# An antibody Fv against an MBG domain: replacements at the interface

The starting design was an antibody Fv that sat against the loops of an MBG domain-containing protein from Algoriphagus aestuariicola. All structures and outcomes described here were computed predictions, and none was measured in an experiment.

Target sequence: EGNLEITERAIEVTADDQTKVYGEADPALTYQITSGSLAFSDAFTGALGRDAGEDVGNYAITQGTLALSSNYDLSFVEGNLEIT

Starting design: VH: QVQLVQSGGEVKKPGASVKVSCKASGYTFTNDQISWVRQAPGQGLEWMGWIIPADGQTNYEQKFQGRVTMTTDTSTGTAYMELRSLTSDDTAVYYCARIPQDYYDPDTSMGMDVWGQGTTVTVSS VL: DIQLTQSPDSLAVSLGERATINCKSSQSLYLKNLKKNALAWYQQKPGQPPKLLIYWASTRASGVPDRFSGSGSGTDFTLTISSLQAEDVAVYYCQQFAAVPWTFGGGTKVDIK

Predicted starting complex, target first:
């Protein structure tokens, strides 16, 4: 008797930095896969988030609800939204 | 008040295409995603795909890949789903539904919280 | 793809009594980064679109009566109606949003006994 063990697929996602002028709507928050890859026709669910605020300054772009199934070991690198 | 209002029912012949519209109001259209779900008579719910209005990204269920196109018109707040090469198996009620996104709260609902009224598409020879 | 199996297919419950609907997933719906299970429950009455009842396995959507509750984790989930009312006659669906493609259970019809 033998066993096949299937382990999690590693993947790293990095949020893109963004900017906007005070008073404007947020740009679309985007990300890149910076290590690893998606298998088959798998895709992310959910979306990025960010720290709250509209004053001039810097706000982390966070993982939010962005997720993959339990088949993945997802690592996330935050980005930055600069409001000027 | 948040609403999704869909275009009216259609009768099509096999081989034709149908394009269903879904007009959103009462929220910022580009902040949320739109999912399309259909239900054949007497059957359960079947997810077809989703579109992100902010950038137009789509994800289609494999069964529909190649026959479905989902688009949005952000100037009118309207989502569209076009299904091509219709067969009698495509007879169903087609729903659009909103998937809310709140950047600031990671507990944001991922459920389809607002649904259109449905568009009946009948495919018959 | 993640398969969702609901049981029972139909159920008849006396007014005021408890109704229990199960949903079993072929894969875990647990999302590590959120420490939550990506499962939703919907109610659908004849001629109407589905209505969201529960998301994240146990969180009630706005305006949903307290008698509806969700529980479970991993692969096993339950929708409970603690005291069935006449207006609760409907078909109930579970739905996973852990992985694309998103899938629904086959539905459970709840009637008054």
């Amino acid at each position: 008797e033998g066993n096949l063990e299937i382990t999690e697929r590693a993947i790293e996602v990095t949020a893109d930095d963004q900017t906007k002028v005070y008073g404007e709507a947020d740009p679309a928050l985007t990300y890149q896969i910076t290590s690893g890859s998606l298998a088959f026709s798998d895709a992310f669910t959910g979306a990025l988030g960010r720290d709250a605020g509209e004053d001039v300054g810097n706000y982390a772009i966070t993982q939010g609800t962005l997720a993959l199934s339990s088949n993945y070991d997802l690592s996330f690198v935050e980005g930055n939204l600069e409001i000027t | 008040q948040v609403q999704l209002v869909q275009s009216g029912g259609e009768v099509k012949k096999p081989g034709a295409s149908v394009k269903v519209s879904c007009k959103a109001s009462g929220y910022t259209f580009t902040n949320d995603q739109i999912s399309w779900v259909r239900q054949a008579p007497g059957q359960g719910l079947e997810w077809m795909g989703w579109i992100i209005p902010a950038d137009g990204q789509t994800n289609y269920e494999q069964k529909f890949q190649g026959r479905v196109t989902m688009t949005t018109d952000t100037s009118t707040g309207t989502a569209y789903m076009e299904l091509r090469s219709l067969t009698s198996d495509d007879t169903a009620v087609y729903y659009c539904a909103r998937i809310p996104q709140d950047y600031y709260d990671p507990d944001t609902s991922m459920g389809m919280d607002v649904w259109g009224q449905g568009t009946t598409v009948t495919v018959s020879s | 793809d993640i398969q969702l199996t609901q049981s029972p297919d139909s159920l008849a419950v006396s007014l005021g009594e408890r109704a229990t609907i199960n949903c079993k997933s072929s894969q875990s719906l647990y999302l590590k980064n959120l420490k939550k299970n990506a499962l939703a429950w919907y109610q659908q009455k004849p001629g109407q679109p589905p209505k969201l009842l529960i998301y994240w396995a146990s969180t009630r959507a706005s305006g949903v009566p307290d008698r509806f509750s969700g529980s479970g984790s991993g692969t096993d989930f339950t929708l409970t109606i603690s005291s069935l009312q006449a207006e609760d006659v409907a078909v109930y669906y579970c739905q996973q949003f852990a992985a694309v493609p998103w899938t629904f259970g086959g539905g459970t019809k709840v009637d008054i006994k």

Binder residues carry the prefix H: or L: for the heavy or light chain, and target residues have no prefix. Numbering is sequential along each chain and follows no antibody scheme.

In CDR-H3, H:Tyr103 lay against Asp26, Leu29, Gly49 and Arg50, with a main-chain hydrogen bond to the Arg50 backbone. H:Tyr104 hydrogen-bonded to Arg50 and Glu54 and covered Arg50 to Ala52, while H:Met110 rested on Thr45 and Gly46. In CDR-L1, L:Gln27 hydrogen-bonded to Asn71, L:Lys32 formed a salt bridge with Glu8, and L:Leu31, L:Asn33 and L:Leu34 followed the stretch from Gln63 to Ala67. CDR-L3 placed L:Ala99 against Ser69 and L:Trp102 against Thr45.

## The heavy-chain and light-chain loops

Trial 1, H:W50L/H:Q101V/L:L31E/L:A99H, was expected to hurt relative to the starting design. Beforehand, H:Trp50 in CDR-H2 had grazed Phe44, H:Gln101 had brushed Gly46, Ala47 and Thr65, and the light-chain residues had rested on Ala67 and Ser69. The variant could not be placed reliably on the target, and no single replacement could be blamed.

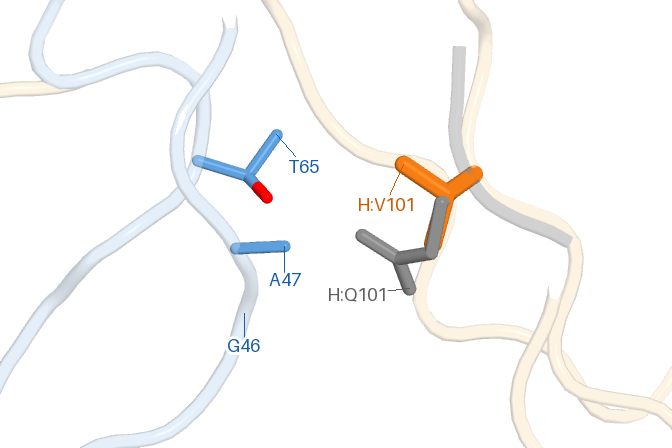
H:Q101V laid onto the earlier design's pose near Gly46, Ala47 and Thr65, with the old side chain gray, the new one orange and target residues blue. Throughout, dashed lines are the polar contacts of just the one model drawn; a bond that most other predictions lack is treated as absent in the text.

In trial 2, H:A54N/H:Y103S was expected to make little difference, and the starting design remained the current lead. H:Asn54 gave CDR-H2 a contact with Ala28. The small H:Ser103 kept Gly49 and the backbone bond to Arg50 but gave up the ring's other packing, and H:Tyr104 lost touch with Asp51. Either the gain offset the losses or the ring contributed little.

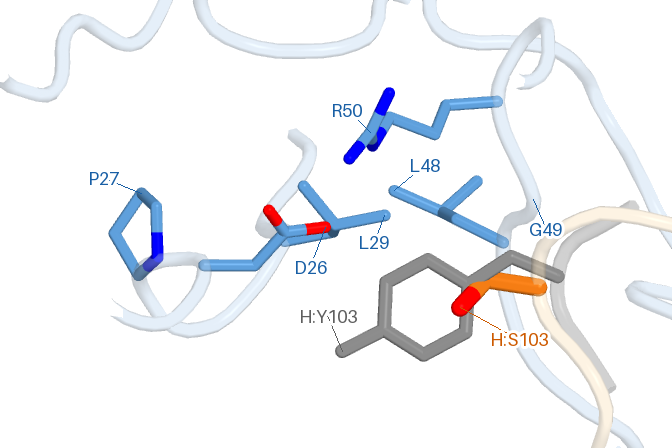
H:Y103S beside target Asp26, Leu29, Gly49 and Arg50.

Trial 3 introduced L:N33H/L:A98P, which was expected to help and became the current lead. L:Asn33 had leaned on Gln63 and bonded to the Leu66 backbone; histidine kept that packing and hydrogen-bonded instead to Gln63 and the Gly64 backbone. Where L:Ala98 had only skimmed the target, proline made a backbone hydrogen bond to Thr45, perhaps by stiffening CDR-L3. Together these gains apparently outweighed the loss of the links from L:Gln27 to Asn71 and from L:Lys32 to Glu8.

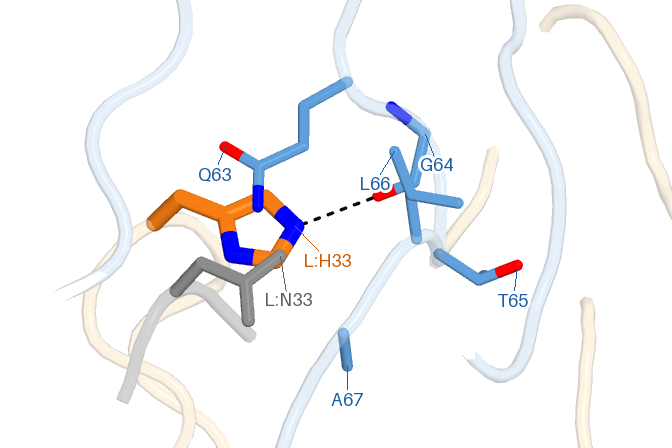
L:N33H along the target stretch from Gln63 to Ala67.

## CDR-L3 near Ser69 and CDR-H3 near Asp26

L:A99G, in trial 4, was expected to help and was carried forward. Removing the methyl group left only a faint contact with Ser69, but neighbouring L:Pro98 gained a main-chain bond to the Ser69 backbone. L:Val100 also settled on Ala43, and H:Gln101 on Ala47. In this setting, the flexibility of glycine may have let the surrounding residues fit more closely.

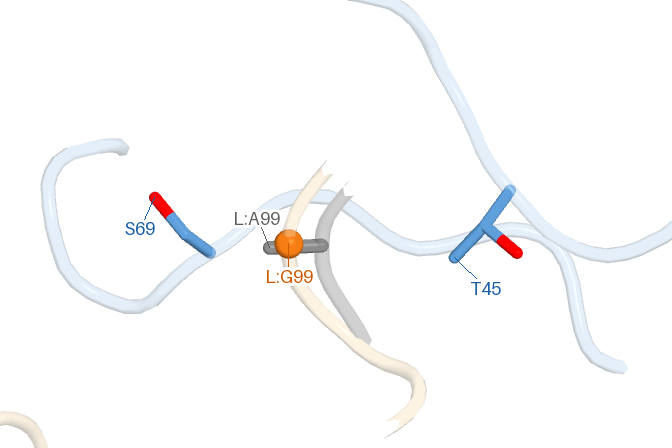
L:A99G with target Thr45 and Ser69.

Trial 5 made the replacement L:F97N, which was expected to hurt. This CDR-L3 residue bonded to Thr45 through its backbone both before and after, so target contacts did not explain the result. A small polar amide may have supported the loop less well than a hydrophobic side chain.

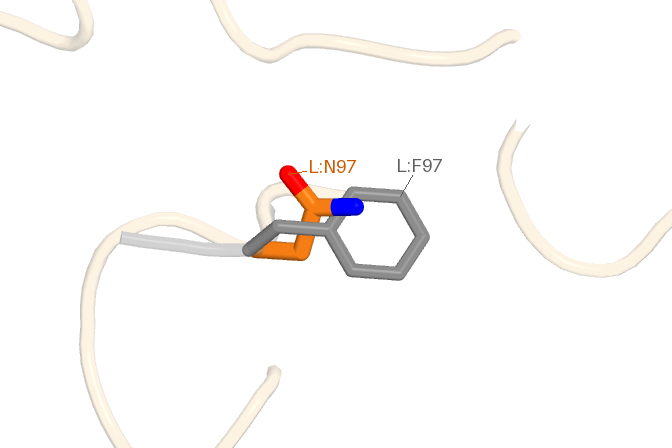
L:F97N, with no target residue close enough to be drawn.

In trial 6, H:Y103K was expected to help, and it entered the current lead. The tyrosine had by then been hydrogen-bonding to Asp26, and lysine turned this into a salt bridge while resting on Gly49 and preserving the backbone bond to Arg50. Pairing with the carboxylate seemed to be worth more than the lost ring packing and the nearby positive charge of Arg50.

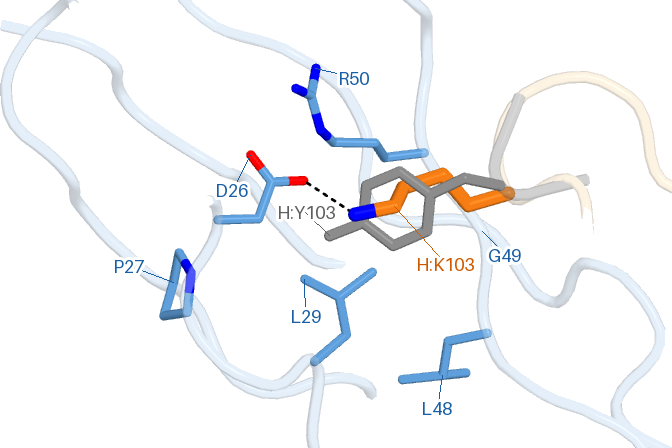
H:Y103K among target Asp26, Leu29, Gly49 and Arg50.

The reversion L:G99A, trial 7, was expected to hurt. Alanine restored the packing against Ser69 that glycine had largely lacked, yet that contact brought no net benefit. This agreed with trial 4, and glycine stayed.

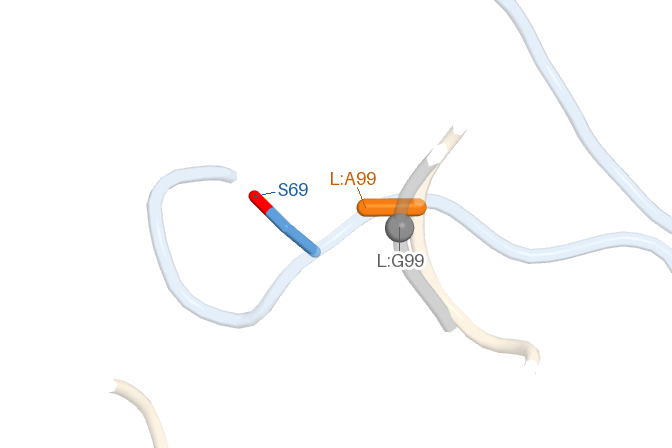
L:G99A next to target Ser69.

For L:F97M in trial 8, no appreciable change was expected, and phenylalanine was retained. The backbone bond to Thr45 again persisted. Set beside the asparagine result, this suggested that the position needed hydrophobic character more than an aromatic ring.

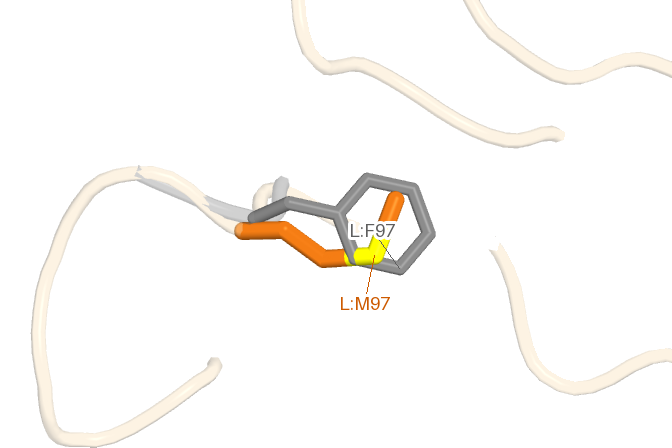
L:F97M, with no target residue within drawing range.

Trial 9, H:D105N/L:G99A, was expected to hurt. Neither H:Asp105 nor its neutral replacement in CDR-H3 held a lasting contact with the target. L:Ala99 again pressed on Ser69, while L:Phe97 lost its backbone bond to Thr45. Given trial 7, the alanine could have accounted for the decline, leaving the effect of the removed charge unresolved.

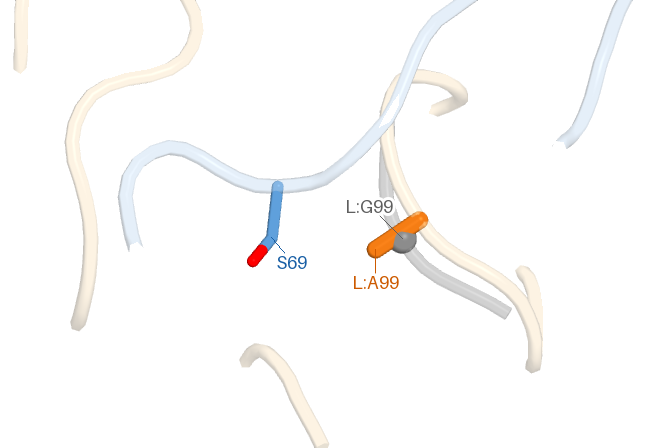
L:G99A and the neighbouring target residue Ser69.

## CDR-H3 and the Gln63 to Ala67 stretch

Trial 10 combined H:P106S/L:H33N/L:L34Y/L:P98N and was expected to hurt severely. In the current lead, H:Pro106 lay on Gly64, L:His33 bonded to Gln63 and Gly64, L:Leu34 covered Thr65, and L:Pro98 bonded to the Ser69 backbone. No dependable arrangement emerged for the variant. Removing prolines may have loosened the loops just as their contacts were altered, but the effects could not be separated.

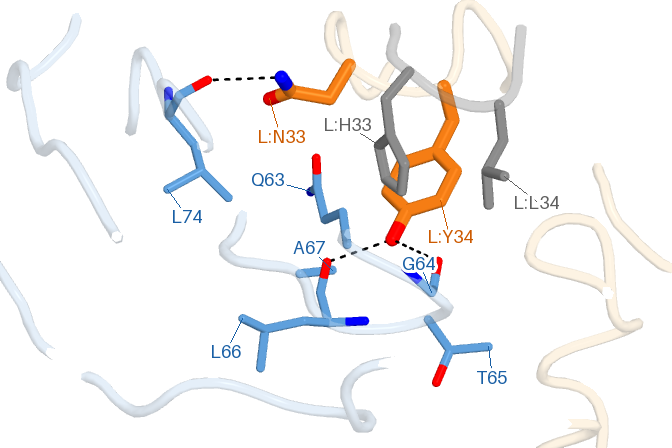
L:L34Y and L:H33N with target Gln63 to Ala67 and Leu74.

H:D55N/H:P106A/L:H33N/L:P98Y, in trial 11, was also expected to hurt greatly. H:Asp55 in CDR-H2 had no stable partner on the target, whereas the other replaced residues had engaged Gln63, Gly64 and Ser69. The placement of the Fv again became uncertain. The overlap with trial 10 pointed to H:Pro106, L:His33 and L:Pro98 as a group, without singling one out.

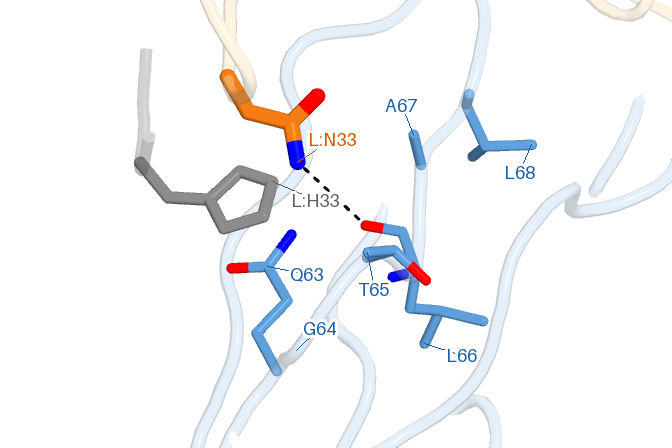
L:H33N beside the target segment from Gln63 to Leu68.

In trial 12, H:I99V was expected to be neutral and was not adopted. Neither side chain made a persistent target contact from this position at the base of CDR-H3. Valine, a shorter branched hydrophobic residue, probably filled much the same structural role.

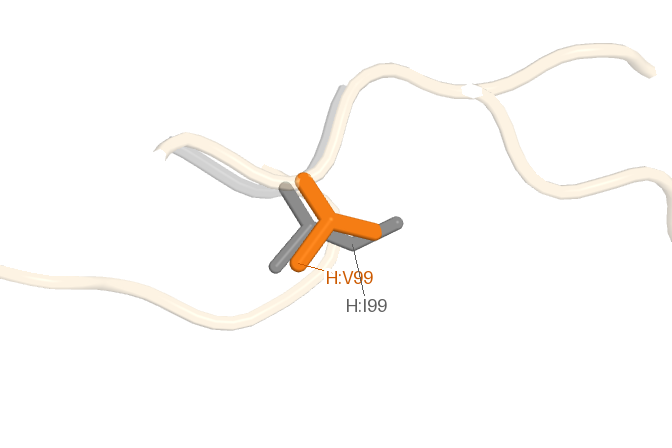
H:I99V, with no target residue near enough to show.

Trial 13, H:K103W, was expected to hurt by a wide margin. Tryptophan still touched Gly49, but both the salt bridge to Asp26 and the backbone bond to Arg50 disappeared, and a new contact between L:Trp56 and Thr65 did not compensate. Since tyrosine, serine and lysine had all kept that backbone bond, the bulkier indole probably displaced the loop.

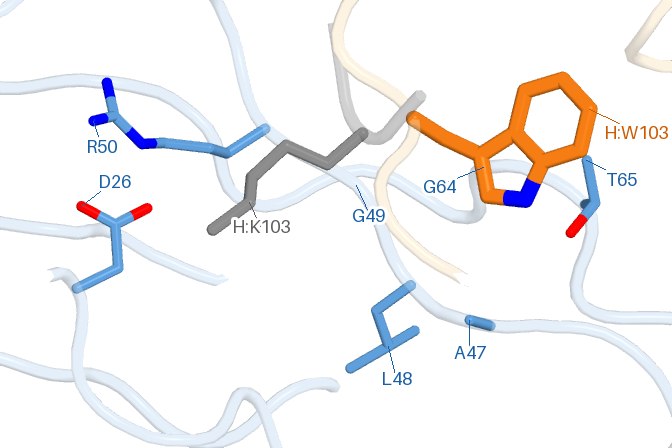
H:K103W with target Asp26, Gly49, Arg50 and Thr65.

With H:Y104F/L:F97V, trial 14 was expected neither to help nor to hurt, and the current lead stood. Lacking the hydroxyl, H:Phe104 lost the hydrogen bonds to Arg50 and Glu54 but still lay on Arg50 and Ala52. L:Val97 kept the backbone bond to Thr45. Unless the replacements offset each other, the hydroxyl was dispensable and a smaller hydrophobic residue sufficed in CDR-L3.

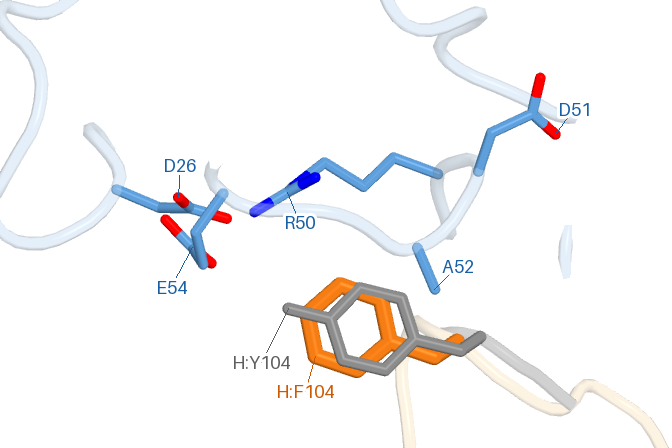
H:Y104F near target Arg50, Asp51, Ala52 and Glu54.

## CDR-L1 and the CDR3 loops

Trial 15 brought in L:S28R/L:K32Y and was expected to hurt. L:Ser28 had only grazed Ser70, and arginine reached Glu8 to form a salt bridge. However, L:Lys32, which by then paired with Asp73 on a target strand, gave way to a tyrosine with no lasting contact. The new charge pair apparently did not make up for the old one, although neither replacement was tested alone.

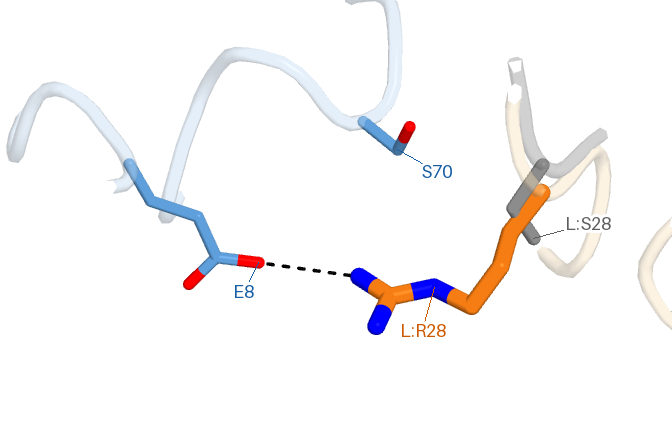
L:S28R with target Glu8 and Ser70.

In trial 16, H:P100Y/H:G111A/L:F97M/L:G99A was expected to help, and the whole set passed into the current lead. The CDR-H3 positions had no stable target contact before or after. L:Met97 kept the bond to Thr45, L:Ala99 rested on Ser69, and the backbone bond of L:Pro98 moved from Ser69 to Thr45. Alone, L:F97M had been neutral and L:G99A unfavourable, so the gain presumably arose from the heavy-chain replacements or from the combination. The contacts did not reveal how.

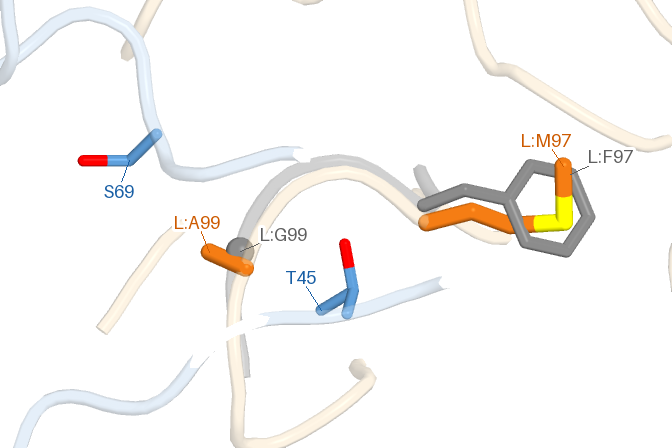
L:F97M and L:G99A with target Thr45 and Ser69.

H:K103I/L:P98A, trial 17, was expected to hurt. Isoleucine preserved the backbone bond to Arg50 but lost the lysine's salt bridge and packing, while L:Ala98 only skimmed Thr45, Leu68 and Ser69 and made no hydrogen bond. The links from H:Gln101 to Ala47, L:Lys32 to Asp73 and L:Met97 to Thr45 also went. A new hydrogen bond from L:Trp102 to Thr45 seemed too little to offset this broad loosening.

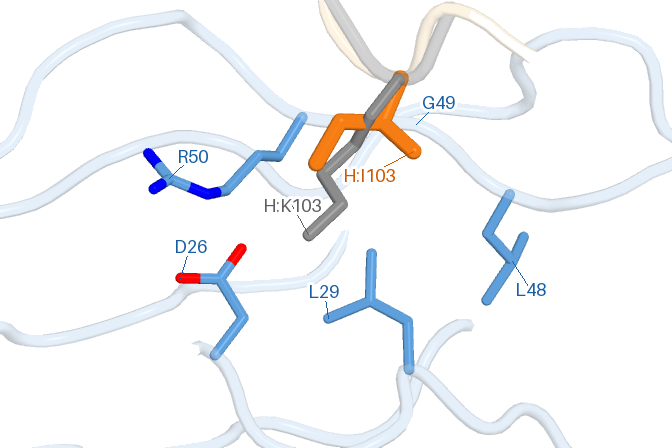
H:K103I among target Asp26, Leu29, Gly49 and Arg50.

Trial 18 made the single replacement L:L31E, which was expected to hurt substantially. Leucine had packed against Ala67, whereas glutamate scarcely reached Ala67 or Thr65. H:Gln101 lost its hydrogen bond to Thr65, although H:Met110 gained a contact there. A carboxylate, which is costly to strip of water, probably suited this small nonpolar patch poorly, and it may also have contributed to the result of trial 1.

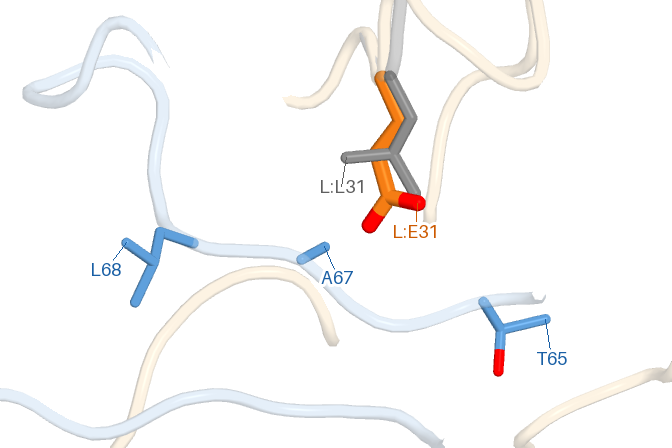
L:L31E beside target Thr65, Ala67 and Leu68.

## The interface as a whole

The best design overall came from trial 16 and differed from the start by H:P100Y/H:Y103K/H:G111A/L:N33H/L:F97M/L:A98P. Together these replacements were expected to help greatly, and the interface was modelled with confidence.

Final design: VH: QVQLVQSGGEVKKPGASVKVSCKASGYTFTNDQISWVRQAPGQGLEWMGWIIPADGQTNYEQKFQGRVTMTTDTSTGTAYMELRSLTSDDTAVYYCARIYQDKYDPDTSMAMDVWGQGTTVTVSS VL: DIQLTQSPDSLAVSLGERATINCKSSQSLYLKHLKKNALAWYQQKPGQPPKLLIYWASTRASGVPDRFSGSGSGTDFTLTISSLQAEDVAVYYCQQMPAVPWTFGGGTKVDIK

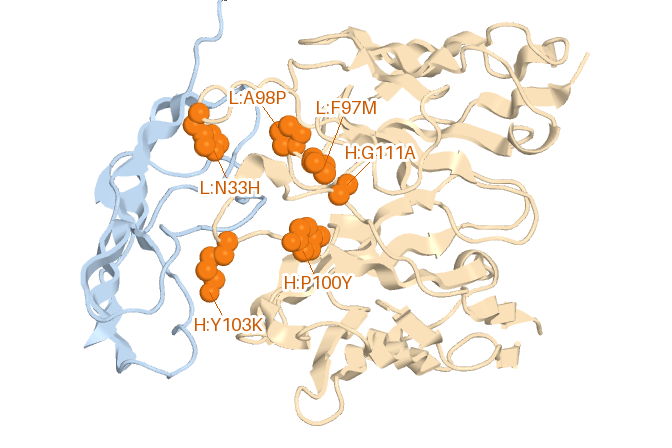
The whole final complex, with the target pale blue, the binder pale orange and the side chains that differ from the start as orange spheres.

In CDR-H3, the predictions favoured lysine at H:103, paired with Asp26 and bonded through its main chain to Arg50. An aromatic ring at H:104 covered Arg50 and Ala52, apparently with little need for a hydroxyl. Along Gln63 to Ala67, they favoured nonpolar leucine at L:31 and hydrogen-bonding histidine at L:33, the latter introduced together with proline at L:98. H:Gln101, H:Pro106 and L:Leu34 completed the contacts with that stretch, and L:Lys32 supplied a positive charge for Asp73. CDR-L3 held Thr45 through its backbone and did best with a hydrophobic residue at L:97. At L:99, glycine was preferred in isolation, although alanine was part of the best combination.

The predictions most clearly disfavoured tryptophan at H:103 and glutamate at L:31, followed by asparagine at L:97. They also argued strongly against replacing H:Pro106, L:His33 and L:Pro98 together. Overall, they favoured keeping the main-chain hydrogen bonds, the charge pairs with Asp26 and Asp73, and the nonpolar cover on Ala67 over adding an isolated contact elsewhere.